A methionine on a target helix sat at the centre of this binding site, with two histidines and a lysine farther along the same helix and loops lying alongside. The target was a NADAR family protein from an Alphaproteobacteria bacterium, possibly a single domain of it, and the binder was a helical miniprotein of 66 residues. Nothing described here was made or tested, and all structures and binding effects are computed predictions.

Target sequence: MTEIIPPIEIADDRPINFIETIWHYLSPFSAHQIDIWGESFATVEHAYHWARYNPGPERDAVKAAKSPMECLHLSHIFKKREGVLNPVFDKDAVMEELFRAKLVQHPHVAEILKLTANRGLVKVIGVDPYWGTGPDGAGENRMGKLWLKLREELK

Starting binder: MKEEIKKRLKILEELAKKAVKRGDKEEAEKAWQFAIEIYDLAQKNGLEYVVMSSLSKIVAKLMKLL

Folding the sequences together gives this model.
Amino acid sequence: MTEIIPPIEIADDRPINFIETIWHYLSPFSAHQIDIWGESFATVEHAYHWARYNPGPERDAVKAAKSPMECLHLSHIFKKREGVLNPVFDKDAVMEELFRAKLVQHPHVAEILKLTANRGLVKVIGVDPYWGTGPDGAGENRMGKLWLKLREELK
Amino acid sequence: MKEEIKKRLKILEELAKKAVKRGDKEEAEKAWQFAIEIYDLAQKNGLEYVVMSSLSKIVAKLMKLL
């Protein structure tokens, strides 16, 4: 059996961890204001967590957080409260809508995404194994997969 | 400034490790507040890339406790 291991798969499949270096611009934490839904958010992270909640003080507080790290902290606390979560929150749809807004509103982020060429994209050691690789690397990396989808659309 | 941030990250790592080992939610809350301060300092200096991998790991452990 003459199975070749394509150089592209070995060399070009080494994924970019996009929470590091210039690639951090692909992170929801990056300081790129998002105007959407008639609101203005300091980051994708703020907008994502705002959409997670019904109207009320929890939603207002996550939007008002001074940083995305504080926003994540508040949201982690608030999500345990009864009656506060938006029952129709679709995290995949919301994140995609936000990333599309980010690409339109910040063209240099689209340029950074193009610079990733054909490399894999991962969020290594994410706080949520749904969006990232998780603490043990077995996470779904859906955020990386979303960026791969959007990168193809820019071609 | 990069070395100062790395020093603070090492302190945070120890605080978080102790909080998790002890199962102490008050200590974990204080550690998360320190993580926020480190992030804010890094962001002001364009150094988010220095801290995000470490902070992500630490916060993930704190979230499991909190």

The central methionine was the target's Met69. From its second helix, the binder laid Trp32, Ile36 and Tyr39 along the target stretch from Ser67 to His76, while its Glu29 and Asp40 formed hydrogen bonds to target His73 and Ser67, respectively. Its third helix added Leu55 against Met69 and reached the target's loops through Glu48, Tyr49, Met52 and Ala60. At the binder's C-terminus, the backbones of Met63 and Leu66 bonded to target His76 and Lys80. Each mutant was compared with the parent sequence, meaning the best design up to that point, and the parent stayed the same unless a change is described as kept.

E29S with K57D left the predicted hold on the target looser than that of the parent sequence. The binder's Glu29 had been hydrogen-bonded to target His73, which the shorter serine only grazed. Binder Lys57 had made no lasting contact, and aspartate there just brushed target Gly126. The lost bond was a plausible cause, but the two changes were not separated.

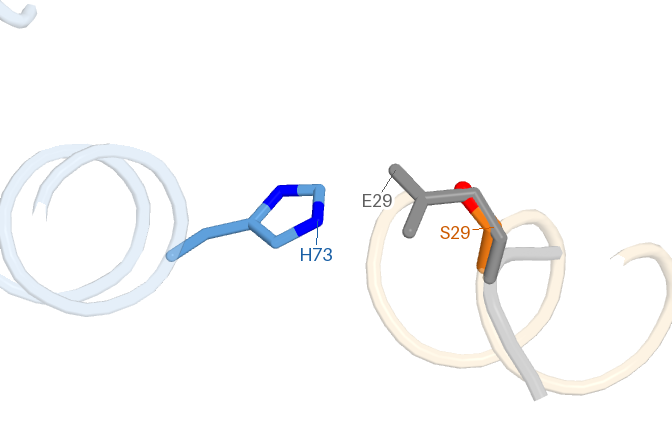
E29S beside target His73, with the old side chain in gray, the new one in orange and the target in blue. Dashes in these pictures mark polar contacts in a single prediction; the discussion ignores those that don't recur across predictions.

N45S was scored next, and the predicted verdict was neutral. Neither asparagine nor serine at this position in the binder's second helix engaged the target, so trading one small polar group for another had little to act on.

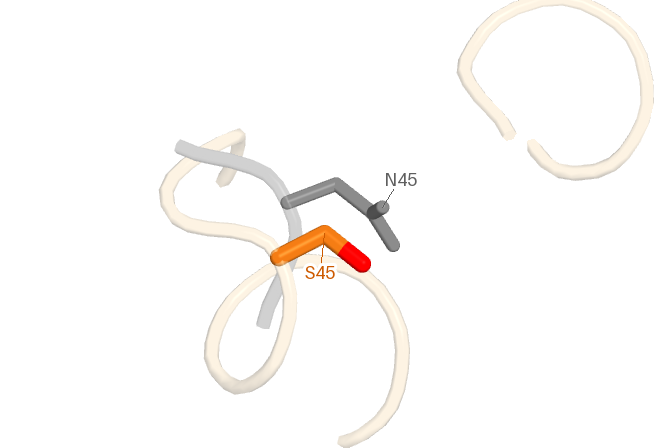
N45S, with no target residue near enough to be drawn.

With F34L, the modelled association seemed to hold. The binder's Phe34 lay between interface residues in sequence but had no regular contact with the target, and neither did leucine. The aromatic ring appeared dispensable, at least when another hydrophobic group replaced it.

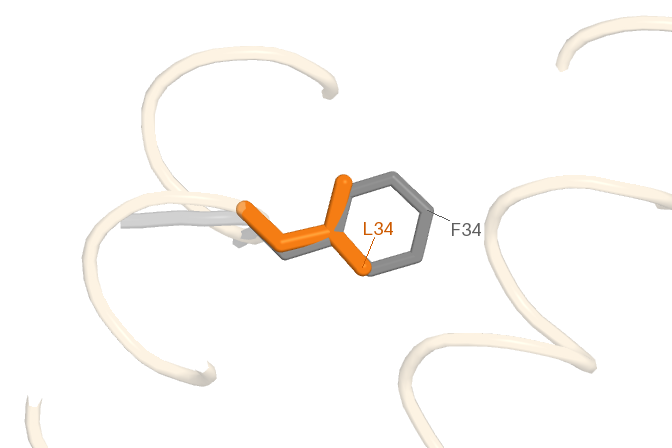
F34L, with no target residue within drawing range.

L55F together with L66Y loosened the predicted hold. Phenylalanine at binder position 55 rested on target Met69, as leucine had. Tyrosine at the C-terminus preserved the backbone bond to target Lys80 and added both a backbone bond and close contact with target His76. That histidine, however, lost its contact with binder Trp32 and its bond to the backbone of binder Met63. Either larger side chain could have been responsible, and the new contacts brought no net benefit.

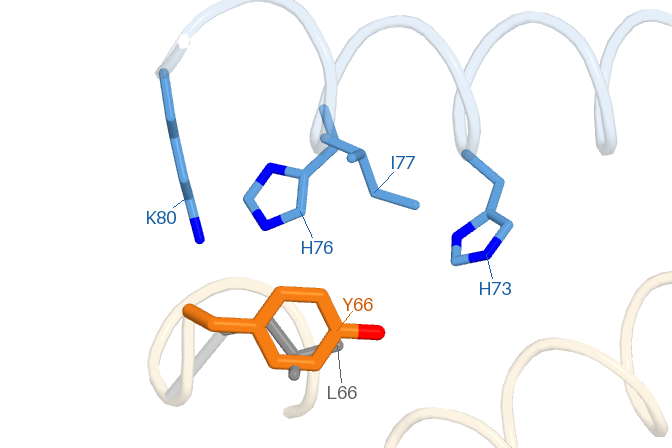
L66Y with target His73, His76, Ile77 and Lys80.

For Q33P, the computed verdict was a loss. The binder's Gln33 had only skimmed target His73, and proline made no sustained contact. Elsewhere, binder Trp32 left target His76 and picked up Met69, and binder Glu48 came away from target His24. Proline lacks the amide hydrogen needed within a helix, so it probably disturbed the segment that presented Trp32 and Ile36. A residue can matter for the shape of an interface while hardly taking part in it.

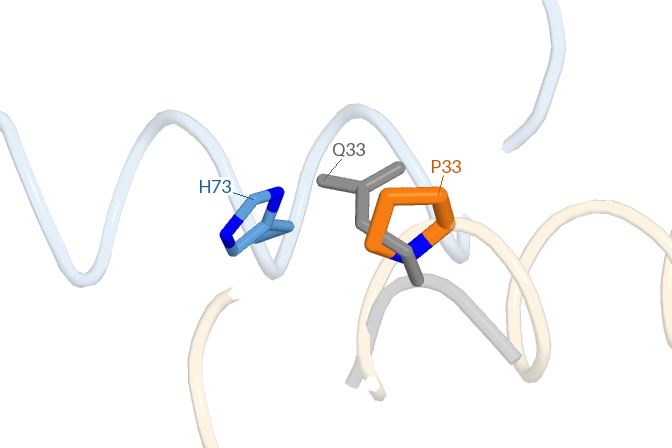
Q33P next to target His73.

With Y39G, the predicted association deteriorated sharply. The binder's Tyr39 had nestled among target Phe29, Ser67, Pro68 and Met69 and formed a hydrogen bond to the backbone of Phe29. With glycine, the binder could no longer be placed reliably on the target. Tyrosine seemed well suited to this spot, offering a ring for the nonpolar surface and a hydroxyl for the exposed backbone. Glycine removed both and also tends to destabilize helices, so the share of each effect remained unknown.

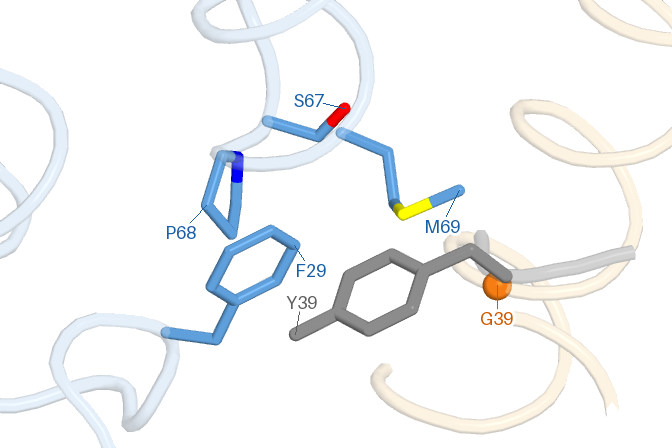
Y39G with target Phe29, Ser67, Pro68 and Met69.

W32Y left the modelled hold looser than the parent's. The binder's tryptophan had spread across target Leu72, His73 and His76. Tyrosine stayed on His73 but gave up the other two, leaning instead on target Met69 and bonding to its backbone. The broad indole probably covered this face of the helix better, and a new hydrogen bond did not make up the difference.

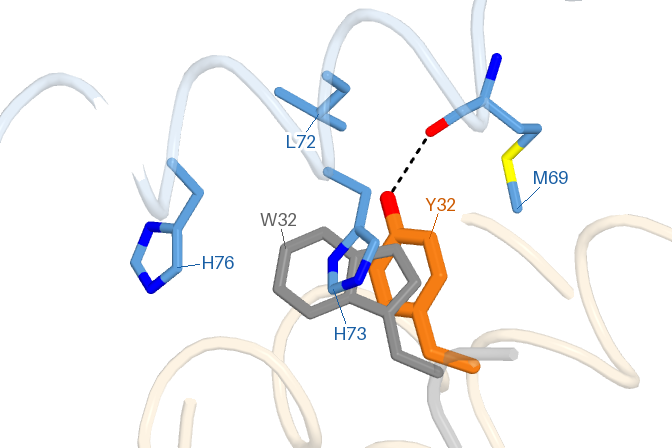
W32Y with target Met69, Leu72, His73 and His76.

E48V and V59I were scored as a pair, with a neutral predicted verdict. Valine at binder position 48 lay against target His24 just as glutamate had, which suggested that this contact did not need a charge. Binder Val59 had been at the fringe of target Met69, Leu72 and Val127, and the longer isoleucine settled onto Met69. That closer fit yielded no clear gain in this combination.

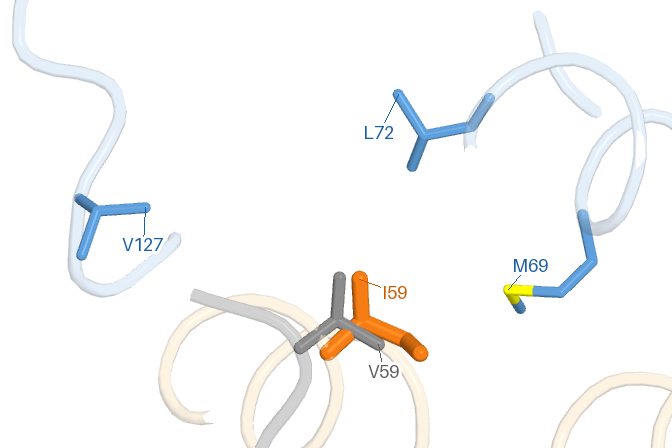
V59I with target Met69, Leu72 and Val127.

With L66D, the predicted association improved. The binder's terminal leucine had reached target Lys80 only through a backbone hydrogen bond, whereas aspartate lay against the lysine and formed a salt bridge with it. A small polar residue plausibly suited this exposed, basic end of the site better than a hydrophobic one. The gain came even though target His76 lost its contact with binder Trp32 and its backbone bond from binder Met63. The same losses had accompanied L55F with L66Y, so they were unlikely to be the whole explanation there. L66D was kept in the parent sequence.

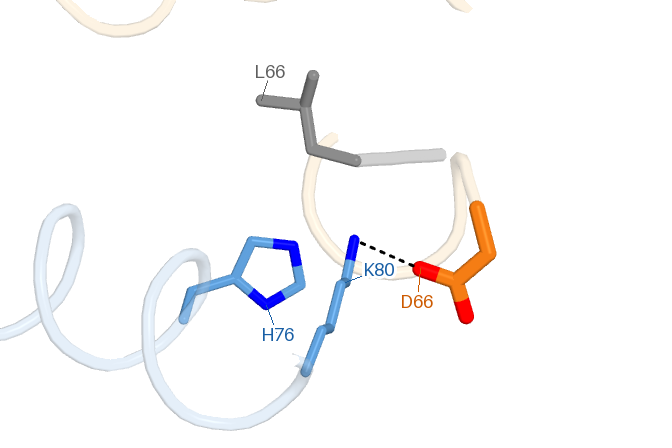
L66D with target His76 and Lys80, the old binder laid onto the new pose.

L65K left the predicted hold about where it was in the new parent. Binder position 65 stayed clear of the target as either leucine or lysine. Nearby, binder Met63 gained contact with target Val127 and binder Asp66 gained a backbone bond to target Lys80, but neither adjustment made an appreciable difference.

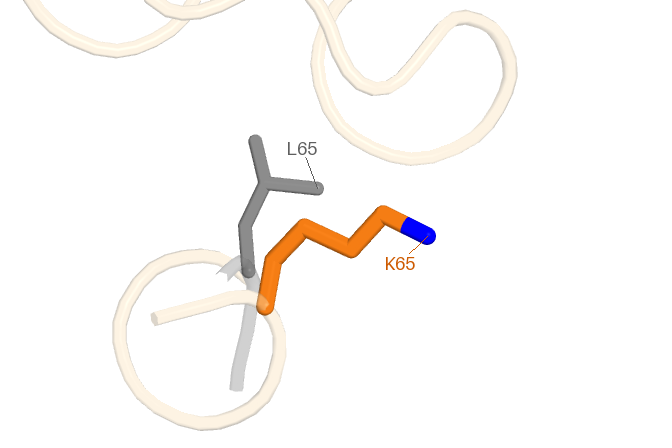
L65K, with no target residue close enough to appear.

The computed verdict on E29Q was a loss. Glutamine retained the hydrogen bond from binder position 29 to target His73, and binder Asp66 even added a backbone bond to target Lys80, so the contacts alone did not explain the result. Because glutamine is nearly the same size as glutamate, the missing negative charge was the likeliest reason. A carboxylate is generally a stronger acceptor than an amide, particularly if the histidine is partly protonated.

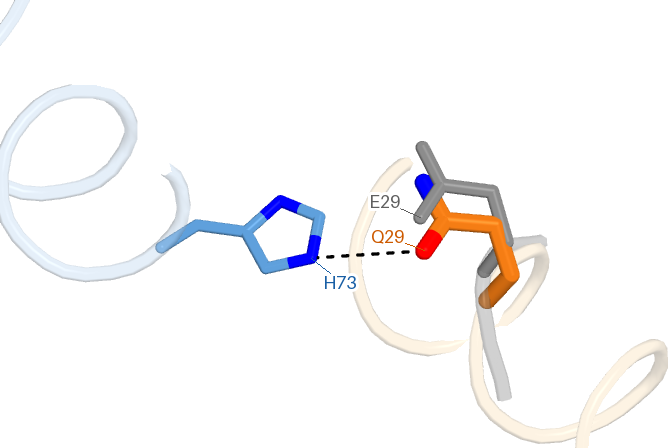
E29Q beside target His73.

With I36Y, the modelled association deteriorated. Tyrosine covered target Met69, Glu70 and His73, as the binder's isoleucine had, and added a hydrogen bond to His73. Binder Trp32 and Asp66 also formed bonds to that histidine. In exchange, binder Glu29 lost its own bond to His73, Trp32 left target Leu72, and Asp66 lost its salt bridge to target Lys80. The ring was probably too bulky for a place that isoleucine filled without displacing its neighbours.

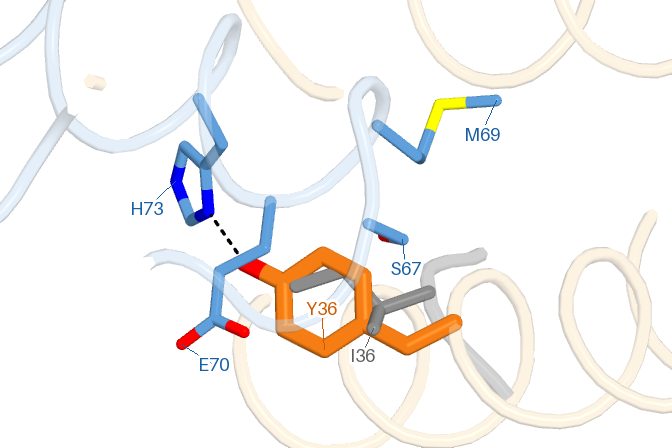
I36Y with target Ser67, Met69, Glu70 and His73.

E29L left the predicted hold far looser than that of the parent sequence. Leucine could not form the hydrogen bond that the binder's glutamate had made with target His73, and it merely grazed the ring. This fitted the other changes at position 29: the serine and glutamine mutants had also lacked the charge and fallen behind, while leucine offered no polar group at all.

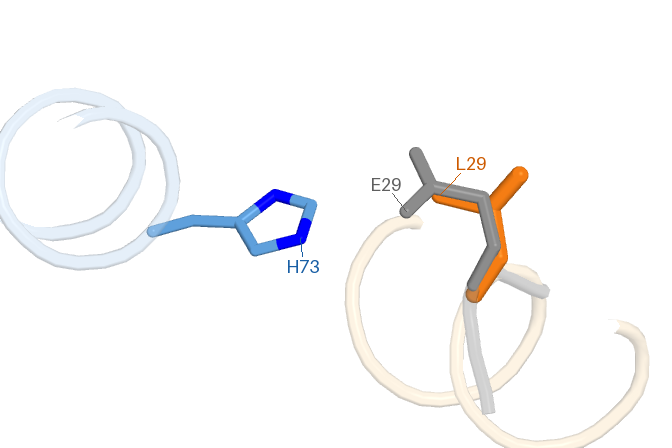
E29L next to target His73.

S53E and A60H were scored together, and the predicted verdict was a gain. The binder's Ser53 had touched target Glu20 and formed a hydrogen bond with it. Glutamate kept the contact but lost the bond and brought two negative charges close together, which would ordinarily be unfavourable. At binder position 60, histidine lay on target Val127 as alanine had, while binder Ser56 slipped away from target Ile125. The larger histidine may have covered the loop better, or glutamate may have steadied the binder's helix, but the contacts gave no clear explanation and neither change could be credited alone. Both were kept.

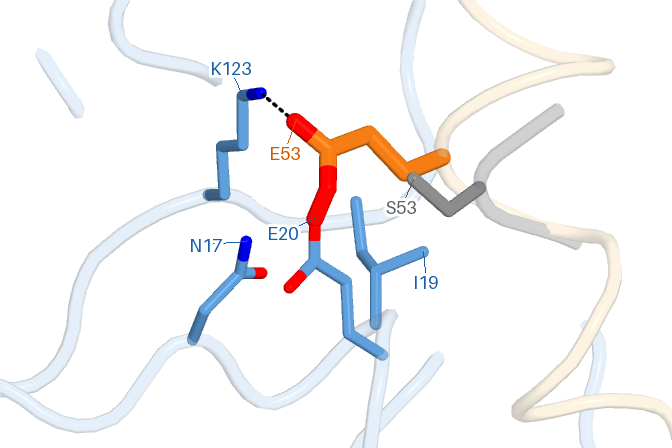
S53E with target Asn17, Ile19, Glu20 and Lys123.

With D66T, the predicted association improved over that updated parent. By then the binder's Asp66 was hydrogen-bonded to target His76 as well as salt-bridged to target Lys80. Threonine maintained the bond to His76 and held Lys80 through its backbone instead, and the backbone of binder Met63 regained its bond to His76. The salt bridge was evidently not essential. Taken with the earlier leucine and tyrosine, the result suggested that this end of the site suited a small polar side chain able to share in hydrogen bonding around the histidine and lysine. D66T was kept.

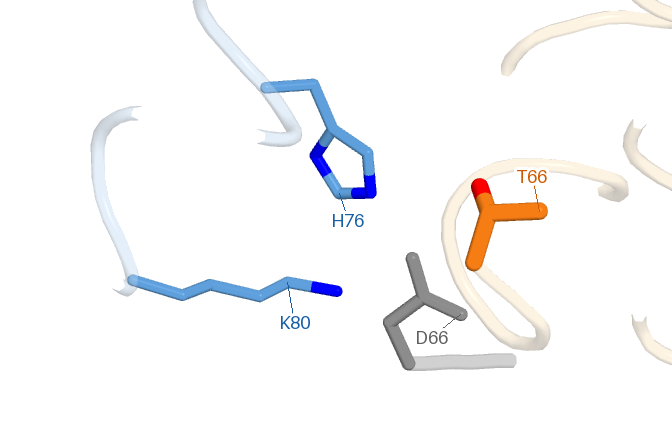
D66T with target His76 and Lys80.

A35V left the computed hold essentially as it was. The binder's alanine had scarcely reached target Met69, and valine made proper contact. As with V59I, adding bulk beside this already well-covered methionine brought no evident reward. Valine's weaker preference for helices may also have offset a small benefit.

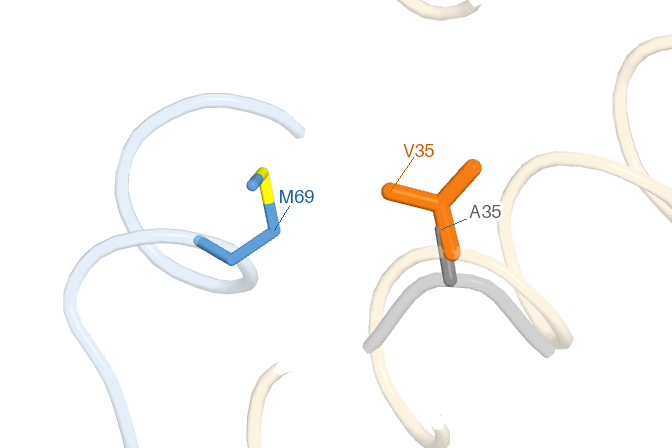
A35V beside target Met69.

M63Q drew a predicted verdict of loss. The binder's methionine had lain across target Leu72 and His76. Glutamine preserved the contact and the backbone bond with His76 but no longer engaged Leu72, while binder Trp32 picked up target Met69. A polar amide was probably a poor substitute for the flexible, nonpolar end of methionine against a leucine.

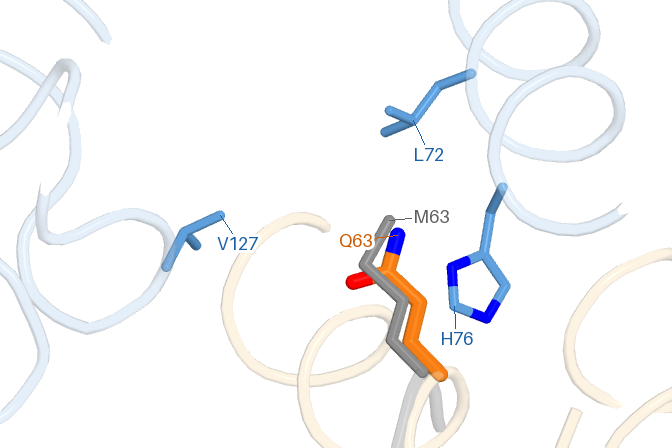
M63Q with target Leu72, His76 and Val127.

With H60Y, the modelled association seemed to hold. Tyrosine rested on target Val127 as the binder's histidine had. Binder Glu53 gained contact with target Ile19 and binder Ser56 with target Ile125, without a clear effect overall. Either ring appeared acceptable here, so nothing pointed to a special role for histidine's chemistry.

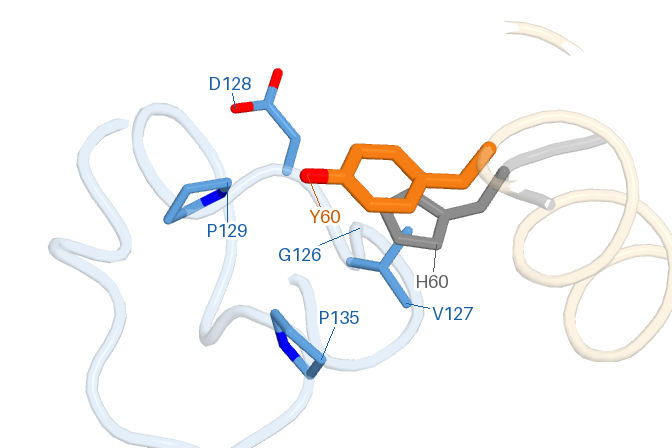
H60Y with the target loop from Gly126 to Pro129, and Pro135.

S56I combined with M63Y left the predicted hold looser. The binder's Ser56 had hovered at the edge of target Ile125, Gly126 and Val127, and isoleucine made firm contact with Ile125. Tyrosine at binder position 63 kept the contact and backbone bond with target His76 but, like glutamine, lost Leu72. That shared loss made position 63 the likelier cause, although S56I was never examined alone.

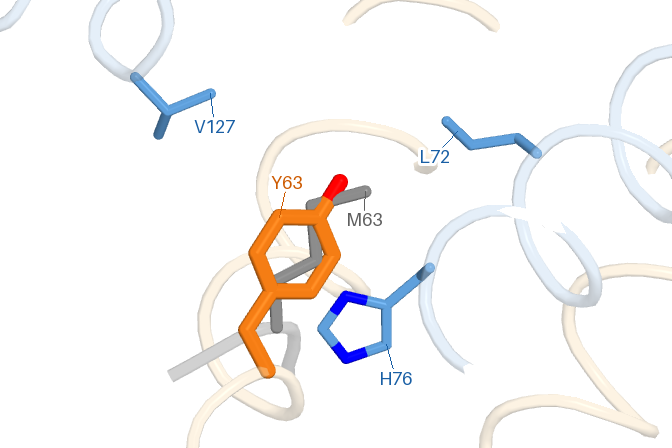
M63Y with target Leu72, His76 and Val127.

The best design overall was the D66T mutant, which differed from the starting binder by S53E, A60H and L66T. Its interface was modelled with confidence, and its predicted binding was far better than at the start.

Final binder: MKEEIKKRLKILEELAKKAVKRGDKEEAEKAWQFAIEIYDLAQKNGLEYVVMESLSKIVHKLMKLT

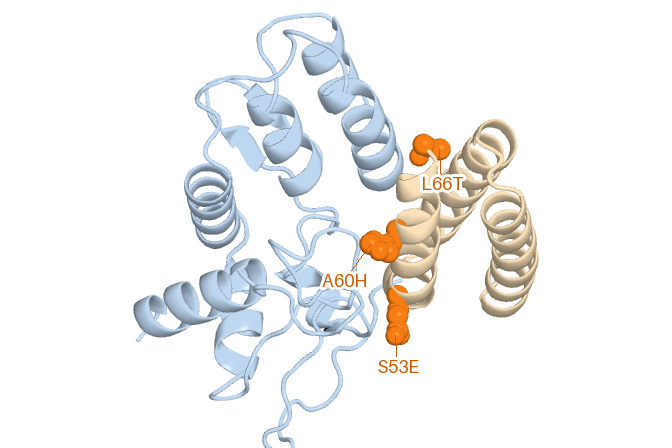
The final complex, with the target in pale blue, the binder in pale orange and the side chains that differ from the start as orange spheres.

Overall, the predictions favoured a binder that covered the target helix from Met69 to His76 with well-fitted nonpolar groups and placed polar partners at its edges. Binder position 39 called for tyrosine against target Phe29, Pro68 and Met69, and position 29 for glutamate facing target His73. Those were the positions where changes brought the largest predicted losses. Between them, the models preferred a broad tryptophan at 32 and a compact isoleucine at 36, with methionine at 63 reaching target Leu72. At position 66, beside target His76 and Lys80, they favoured a small polar residue, threonine above aspartate. Glu53 and His60 were supported only as a pair, with tyrosine an equal alternative at 60. Binder Asp40, Tyr49, Met52 and Leu55 also contributed contacts, but none was changed on its own.

The predictions argued against removing the charge at binder position 29, stripping the side chain from 39, putting proline in the second helix, introducing a large ring at 36 and giving up the contact between position 63 and target Leu72. They were largely indifferent to the changes at binder positions 34, 45 and 65 and to slightly larger side chains at 35 and 59. Extra contacts alone were a poor guide to predicted binding, especially when they displaced existing ones.